# Substitutions in a minibinder against methylated-DNA--protein-cysteine methyltransferase

The target was methylated-DNA--protein-cysteine methyltransferase from Bacillales.

Target sequence: MVTNNKTTLYWALLTFEDWHFYIASTSKGLVYVSSQNSAFEELIEWAKKRFPGSPLIEDNKKLEPYMVELIQYLQGKRKTFTLPFDYVGTPFQIAVWNALCDIPYGQTKSYSEIANAINKPAAVRAVGTAIGANPVLITVPCHRVIGKNGSLTGYRGGLEMKTQLLELEKGTSTSYE

Starting binder sequence: QPGERGFRFAGFDAEQRRLFFEAVRQAGHDLARLREAPRFRELRERHGISEALILVLAEAYIERAAR

Computed backbone of the complex, before any changes:
């Protein structure tokens, strides 16, 4: 829940080579990374739902630290993100998203492994739903969750984006381990 | 310049984009010399663009141009 007098959403469009997506933060941290090639209207609709009444202000300068880390990641030069998140969700969603952040770069986990990690092994379907609701693509690495047989199954950014991210991480960490 | 036109990024207006590529040329496409380029300082000081962002974009461009 957000109060009107203290929360401003700052946003920018990240364009880097073929990558084109929106990012948004509060003063406390990153709250949104869109799918590849998303429409600006998707950011607006998301913001109205998750931060009702909050001003939404374009501010490239405020978003520069996040752009730096994302560009480094997209180049294959950054494997971990250091900047804070301020994402909002139910306690169950937060538990799932935090567990995703423990998946190392270049590795994958199954949906049941995430359910086990949050001590809710019977909740695999609910875990999948929470993974699909991840508002902060790339940086909360839901693309690293795949089916036990290696199938990609789903991704809020679309399977093309998921494949691109997995191939990026494989290309820079194939000799890791 | 064809290599420059093909390098896509946002957040810079036309003057800032021009200054960016001039800075990289002043540095001889050498990232280690970029901080000393006059146009690098101009981007930082007059336009308020962070050093980290300029360096990240310059590294990406220099590596792309070397391919």
């Amino acid at each position: 829940m957000v109060t009107n007098n203290k929360t401003t959403l700052y946003w920018a469009l990240l364009t880097f080579e073929d990558w084109h997506f929106y990012i948004a933060s509060t003063s406390k941290g990153l709250v949104y990374v869109s799918s590849q090639n998303s429409a600006f209207e998707e950011l607006i609709e998301w913001a109205k739902k998750r931060f009702p009444g909050s001003p939404l202000i374009e501010d490239n300068k405020k978003l520069e630290p996040y752009m730096v880390e994302l560009i480094q990641y997209l180049q294959g030069k950054r494997k971990t993100f250091t900047l804070p998140f301020d994402y909002v969700g139910t306690p169950f969603q937060i538990a799932v998203w935090n567990a995703l952040c423990d998946i190392p770069y270049g590795q994958t986990k199954s949906y049941s492994e995430i359910a086990n990690a949050i001590n809710k092994p019977a909740a695999v379907r609910a875990v999948g739903t929470a993974i699909g609701a991840n508002p902060v693509l790339i940086t909360v690495p839901c693309h690293r969750v795949i089916g036990k047989n290696g199938s990609l199954t789903g991704y809020r950014g679309g399977l093309e984006m998921k494949t691109q991210l997995l191939e990026l991480e494989k290309g820079t960490s194939t000799s890791y381990e | 310049q064809p290599g420059e036109r093909g390098f896509r990024f946002a957040g810079f207006d036309a003057e800032q984009r021009r200054l960016f590529f001039e800075a990289v040329r002043q540095a001889g496409h050498d990232l280690a010399r970029l901080r000393e380029a006059p146009r690098f300082r101009e981007l930082r000081e007059r336009h308020g663009i962070s050093e980290a962002l300029i360096l990240v974009l310059a590294e990406a461009y220099i590596e792309r141009a070397a391919r």

All structures and binding outcomes described here were predicted computationally, and none was measured.

## 1. A52P, E63L, R64M

The first mutant altered binder helix 5, where A52 grazed target V68, E63 formed a salt bridge with target K77, and R64 brushed target E17. Predicted affinity declined sharply from the starting sequence, which remained the working design. The mutant could not be placed reliably on the target. Proline, which lacks a backbone amide hydrogen, may have disrupted the helix, although its effect was inseparable from the removal of the charged residues.

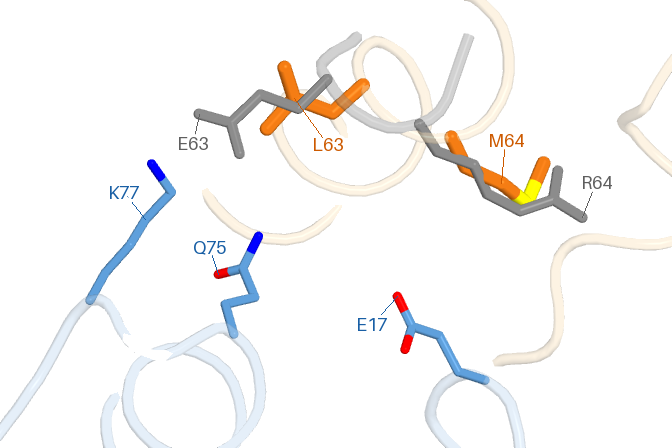
Binder substitutions E63L and R64M near target E17, Q75 and K77, with old side chains in gray, new ones in orange and target residues in blue. Only one of the repeated predictions is pictured each time, with dashes for its possible hydrogen bonds; the text follows the consensus of the predictions, so the two can differ.

## 2. F7N, A10Q, R64K

In a binder loop, F7 rested against target F16, while A10 packed against target T15 and shared a backbone hydrogen bond with it. Binder R64 lightly touched target E17. With these substitutions, the modelled complex appeared less stable than that of the working design. The binder shifted: N7 made no lasting contact, and R8 lost its hold on target E17. Binder Q10 touched target T15 and F16 and still hydrogen-bonded to T15, but no longer backbone to backbone. The loop had probably slipped out of alignment.

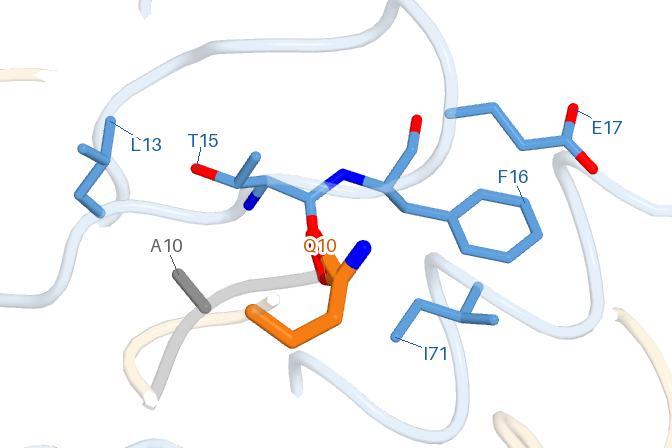
Binder substitution A10Q with target L13, T15, F16, E17 and I71.

## 3. Q1S, R5E, A37S

Binder Q1 and A37 lay in loops and R5 in helix 1, all without persistent target contact. The mutant complex was predicted to be tighter than that of the working design, and all three substitutions were carried forward. The new residues also stayed clear of the target, so the contacts did not explain the gain.

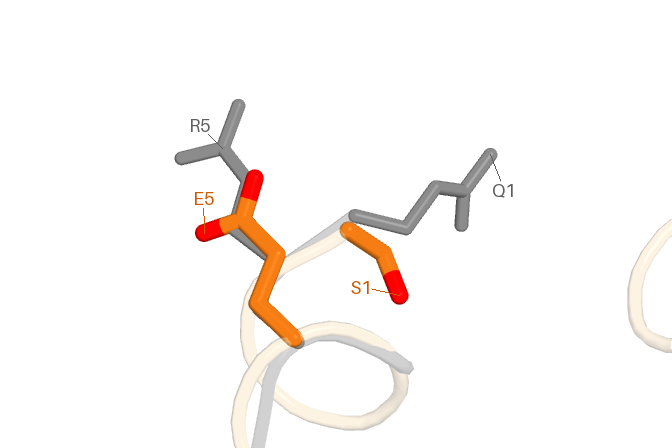
Binder substitutions Q1S and R5E, with no target residue near enough to be drawn.

## 4. G11P

Binder loop residue G11 only grazed target N60. Compared with the working design, the G11P mutant was predicted to bind better, and it was adopted. P11 packed against target N60 and M67. Elsewhere, binder L57 gained contact with target I71, while binder A52 eased away from target V68. Proline probably helped both by adding nonpolar surface and by restricting a backbone that glycine had left flexible.

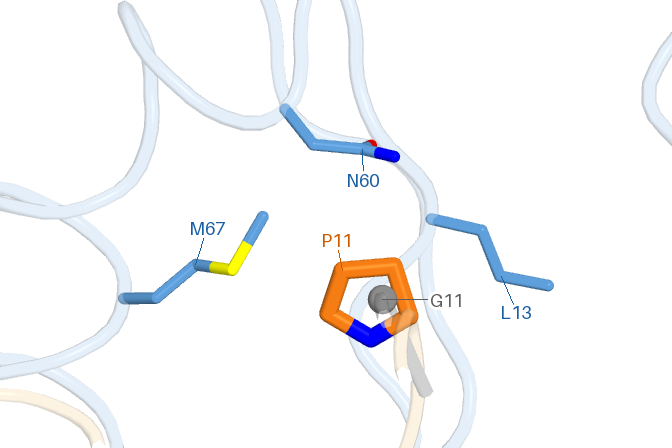
Binder substitution G11P with target L13, N60 and M67.

## 5. P11A

Alanine replaced binder P11, which lay against target N60 and M67. The mutant's computed grip on the target was looser than before, and proline was retained. A11 had no stable contact, and binder F7 and L57 lost their packing against target E17 and I71, respectively, although binder A52 returned to target V68. A methyl group apparently supplied neither the reach nor the rigidity of the ring.

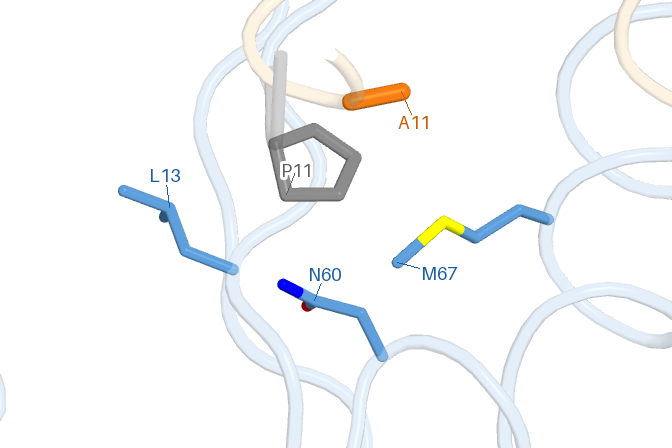
Binder substitution P11A with target L13, N60 and M67.

## 6. G3H, A10S, L34V

Binder A10 packed against target T15 and paired with its backbone, whereas binder G3 (helix 1) and L34 (helix 3) had no regular target contact. With these substitutions, the binder was expected to bind more tightly, and it became the working design. S10 kept the alanine's interactions and added hydrogen bonds to the backbone of target L13 and T15; binder H3 and V34 remained off the interface. The small hydroxyl was a plausible source of the gain, but A10S was not tested alone.

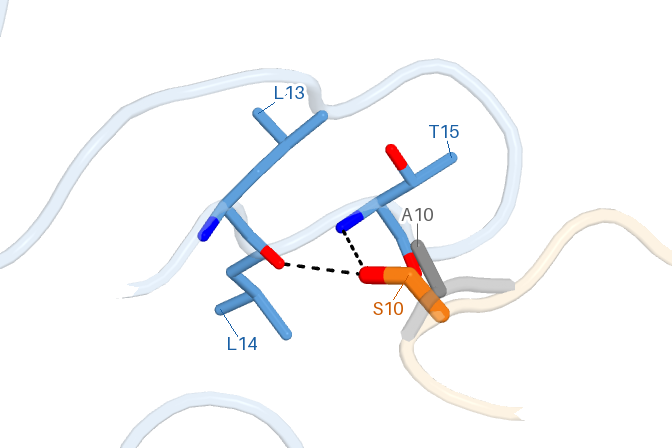
Binder substitution A10S with target L13, L14 and T15.

## 7. S10F, I49T, A52R

Binder S10 hydrogen-bonded to target L13 and T15. Binder I49, in a loop, skimmed target E64, and binder A52 grazed target V68. Predicted affinity fell far below that of the working design. F10 packed against target L13 and T15 and kept the backbone pairing, but lost the serine's additional bonds. Binder T49 still skimmed E64, and binder L57 left target I71. Binder R52 packed against V68 but approached target R78, so charge repulsion may have compounded the loss of hydrogen bonds.

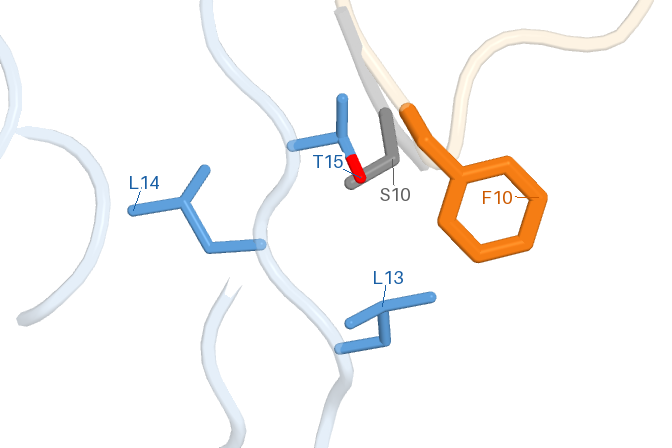
Binder substitution S10F with target L13, L14 and T15.

## 8. F7Y, A60M, R64K

Binder F7 contacted target F16 and E17. In binder helix 5, A60 sat against target F16 and Q75, and R64 brushed target E17. Carrying these substitutions, the modelled complex appeared much less stable than that of the working design. Binder Y7 retained only F16, M60 extended to target K77, and binder K64 remained peripheral. Added bulk near target F16 may have spoiled the fit, although the contacts changed little for so large a decline.

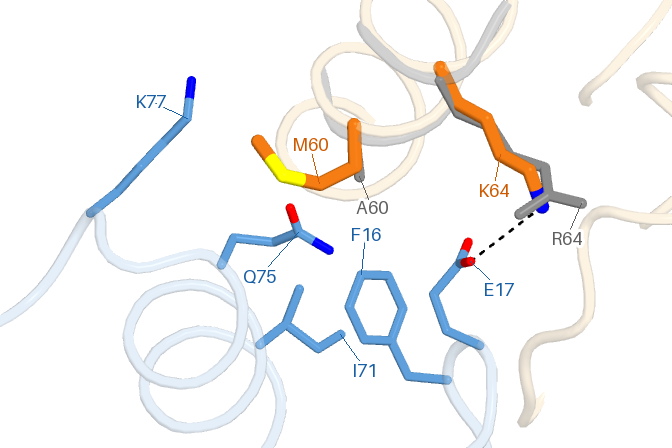
Binder substitutions A60M and R64K with target F16, E17, I71, Q75 and K77.

## 9. A60M

This mutant changed only binder A60, the neighbour of target F16 and Q75. Its complex was predicted to be far looser than that of the working design. M60 touched Q75 but no longer F16, and binder F7, R8 and S10 lost their packing against target F16, E17 and T15, respectively. Methionine alone thus sufficed for a large decline, probably because a long side chain did not fit where the helix closely approached the target.

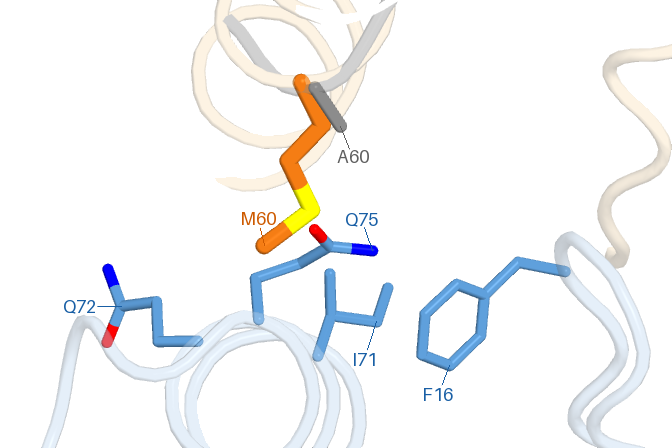
Binder substitution A60M with target F16, I71, Q72 and Q75.

## 10. R8K, F9V, L53F

Binder loop residue R8 packed against target E17, paired with its backbone and formed a salt bridge with target D18. Binder F9 grazed target T15 and F16, and L53, in binder helix 5, lay against target E64 and V68. Set against the working design, the mutant's predicted binding was much worse. Binder K8 touched only T15, V9 merely brushed it, and S10 lost a hydrogen bond to it. Binder F53 additionally reached target M67 and I71, but this apparently could not offset the loss of loop anchoring.

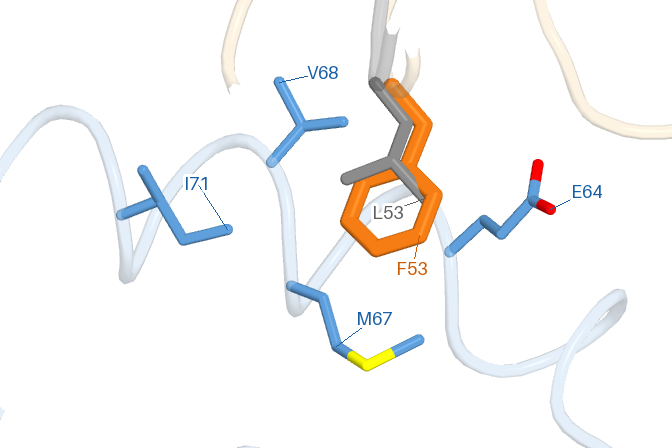
Binder substitution L53F with target E64, M67, V68 and I71.

## 11. R8T, A52R, E59P

Binder R8 engaged target E17 and D18. In binder helix 5, A52 grazed target V68, and E59 packed against target K77 and formed a salt bridge with it. The mutant's predicted grip was far looser than before. No reliable binding arrangement emerged. Removing salt-bridging side chains and placing proline within the helix were both plausible causes.

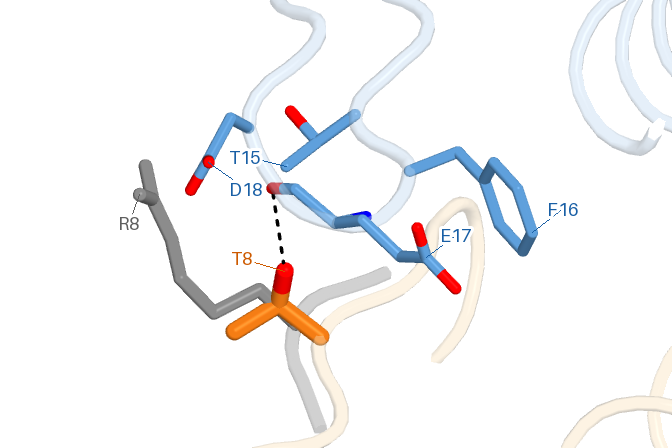
Binder substitution R8T with target T15, F16, E17 and D18.

## 12. L57M, A60N, R64K

In binder helix 5, L57 contacted target F16 and I71, A60 met target F16 and Q75, and R64 brushed target E17. With these substitutions, the binder was expected to bind much more loosely. Binder M57 lost I71, N60 kept the alanine's partners, and K64 gained a salt bridge with E17. Binder F9 moved onto target L14 and I71, but binder F7 left target F16, and binder R8 lost its backbone bond and packing with E17. The altered helix seemed to be accommodated at the loop's expense.

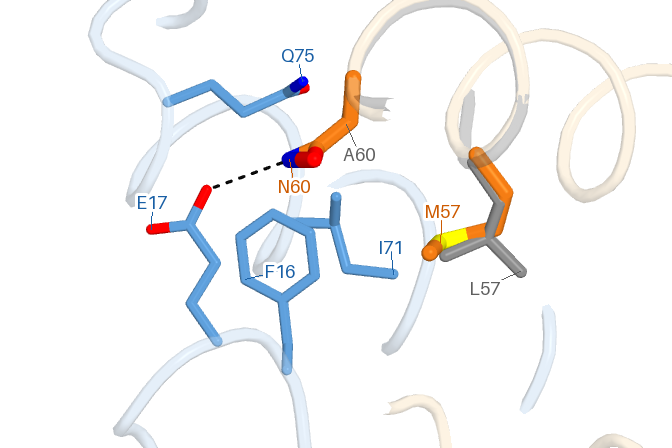
Binder substitutions A60N and L57M with target F16, E17, I71 and Q75.

## 13. L53Y, E59Q, R64M

Binder L53 rested against target E64 and V68, binder E59 paired with target K77, and binder R64 lightly touched target E17. Computed affinity declined from that of the working design. Y53 spread onto target M67 and I71, while binder L57 lost target F16 and I71. Binder Q59 touched K77 without a salt bridge, and M64 had no lasting contact. The aromatic ring may have displaced its neighbour L57, although the lost charge pair could also have contributed.

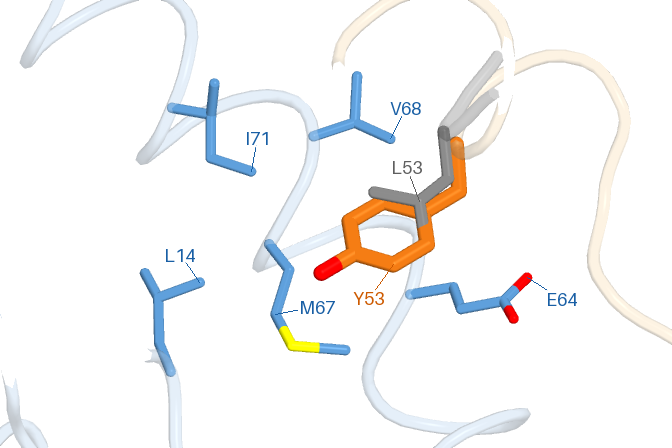
Binder substitution L53Y with target L14, E64, M67, V68 and I71.

## 14. R8L, P11S, E63M

Binder R8 engaged target E17 and D18, binder P11 contacted target N60 and M67, and binder E63 paired with target K77. The modelled mutant complex appeared far less stable than that of the working design. Binder L8 kept only the backbone bond to E17, S11 kept only N60, and M63 touched K77 without a charge interaction. Binder S10 gained target L14, but binder L57 lost target I71. Missing salt bridges and a more flexible loop probably acted together.

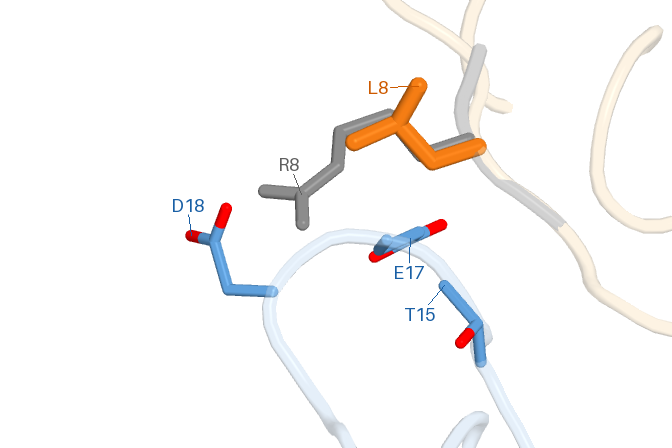
Binder substitution R8L with target T15, E17 and D18.

## 15. P11N

Asparagine replaced binder P11, which packed against target N60 and M67. The resulting complex was predicted to be looser than that of the working design. N11 preserved both partners, yet binder L57 again lost target I71. Touching these residues was therefore apparently insufficient, suggesting that proline's constrained backbone also helped to seat the binder.

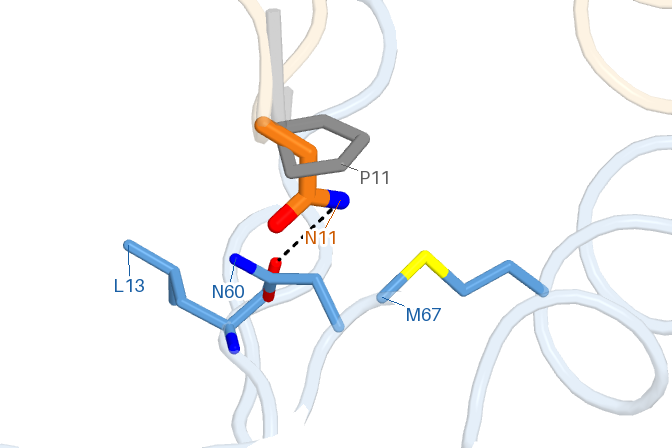
Binder substitution P11N with target L13, N60 and M67.

## 16. F7N, A52S, A60T

Polar residues replaced binder F7, which touched target F16 and E17; binder A52, which grazed target V68; and binder A60, which met target F16 and Q75. Relative to the working design, predicted binding was much worse. The mutant's position on the target was too uncertain to assign contacts. Loss of the aromatic ring, together with a branched side chain at position 60, may have undone the nonpolar packing around target F16.

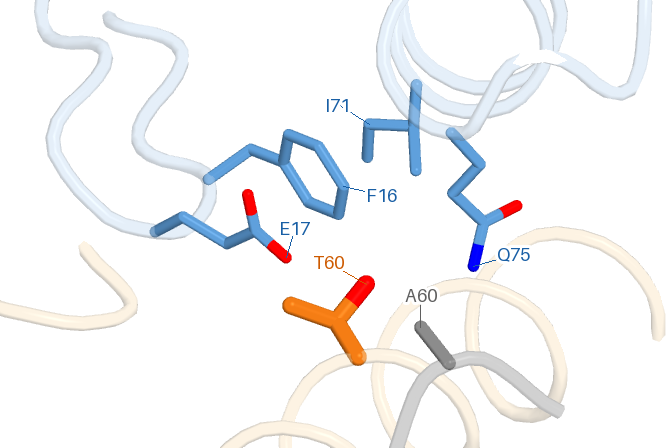
Binder substitution A60T with target F16, E17, I71 and Q75.

## 17. V34L, E45R, A60S

Binder V34 (helix 3) and E45 (helix 4) had no persistent target contact, whereas binder A60 sat against target F16 and Q75. The mutant's computed grip was much looser than before. Binder L34 and R45 stayed off the interface, and S60 kept the alanine's packing while adding a hydrogen bond to target E17. These contacts did not explain the decline. Even a hydroxyl may have been unwelcome beside F16, but the other substitutions could not be excluded.

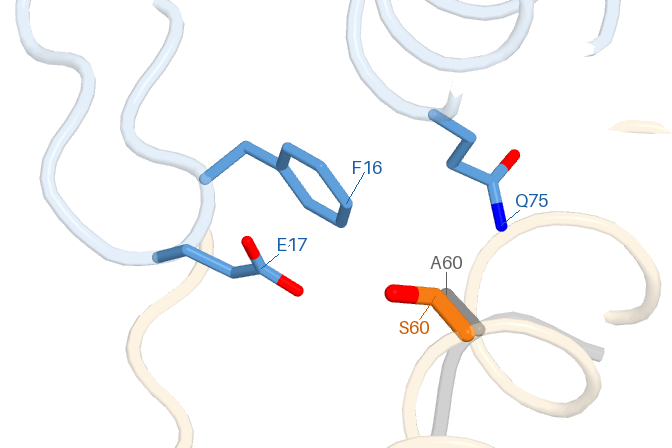
Binder substitution A60S with target F16, E17 and Q75.

## 18. S10Q, P11H, E59Q

Binder S10 hydrogen-bonded to target L13 and T15, binder P11 contacted target N60 and M67, and binder E59 paired with target K77. With these substitutions, the binder was expected to bind far more loosely. Q10 reached M67 and kept the L13 bond and backbone pairing, but lost the packing and additional bond to T15. Binder H11 moved to L13, Q59 only skimmed target Q75 and K77, and binder L57 left target I71. A rearranged loop and the lost salt bridge were the likely causes.

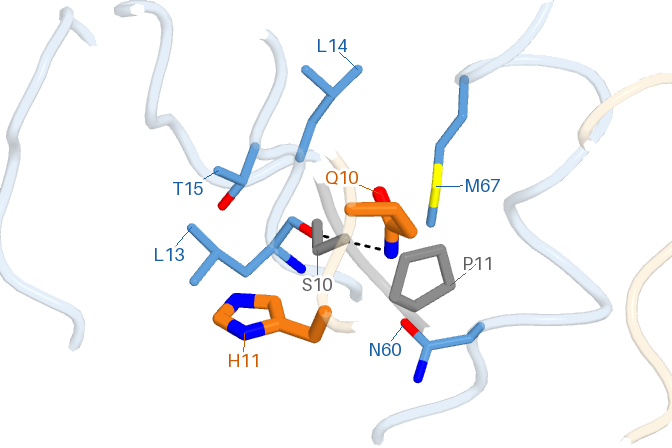
Binder substitutions S10Q and P11H with target L13, L14, T15, N60 and M67.

## Final design and target preferences

The best design was mutant 6, which carried Q1S, G3H, R5E, A10S, G11P, L34V and A37S. It was predicted to bind far better than the starting sequence, with a confidently modelled interface.

Final binder sequence: SPHEEGFRFSPFDAEQRRLFFEAVRQAGHDLARVRESPRFRELRERHGISEALILVLAEAYIERAAR

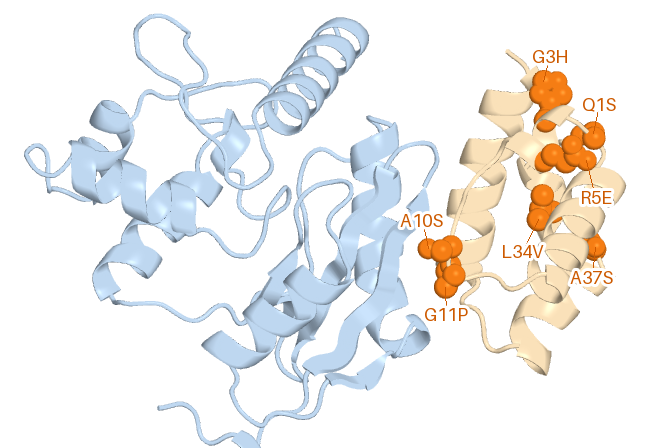
The whole final complex, with the target in pale blue, the binder in pale orange and side chains that differ from the start as orange spheres.

The predictions favored a binder loop aligned with target L13 to D18. In it, aromatic F7 covered target F16, and positively charged R8 paired with the backbone of target E17 and the charge of D18. The small hydroxyl of binder S10 suited the target's backbone, and rigid P11, the only substitution shown to help on its own, met target N60 and M67.

Binder S50 hydrogen-bonded to target E64, and V56 packed against target V68, I71 and Q72, although neither was varied. Along helix 5, the predictions favored aliphatic L53 and L57 against the nonpolar patch of target F16, V68 and I71, a small alanine at binder position 60, and acidic E59 and E63 beside target K77.

The clearest changes to avoid were replacing binder P11 and lengthening A60 to methionine. Evidence from combined substitutions also argued against polar residues at binder positions 7 and 60, bulky residues at 10, aromatics at 53, arginine at 52, proline in helix 5 and removal of the salt bridges. Overall, the predictions favored keeping the loop and helix seated together over adding contacts at any one position.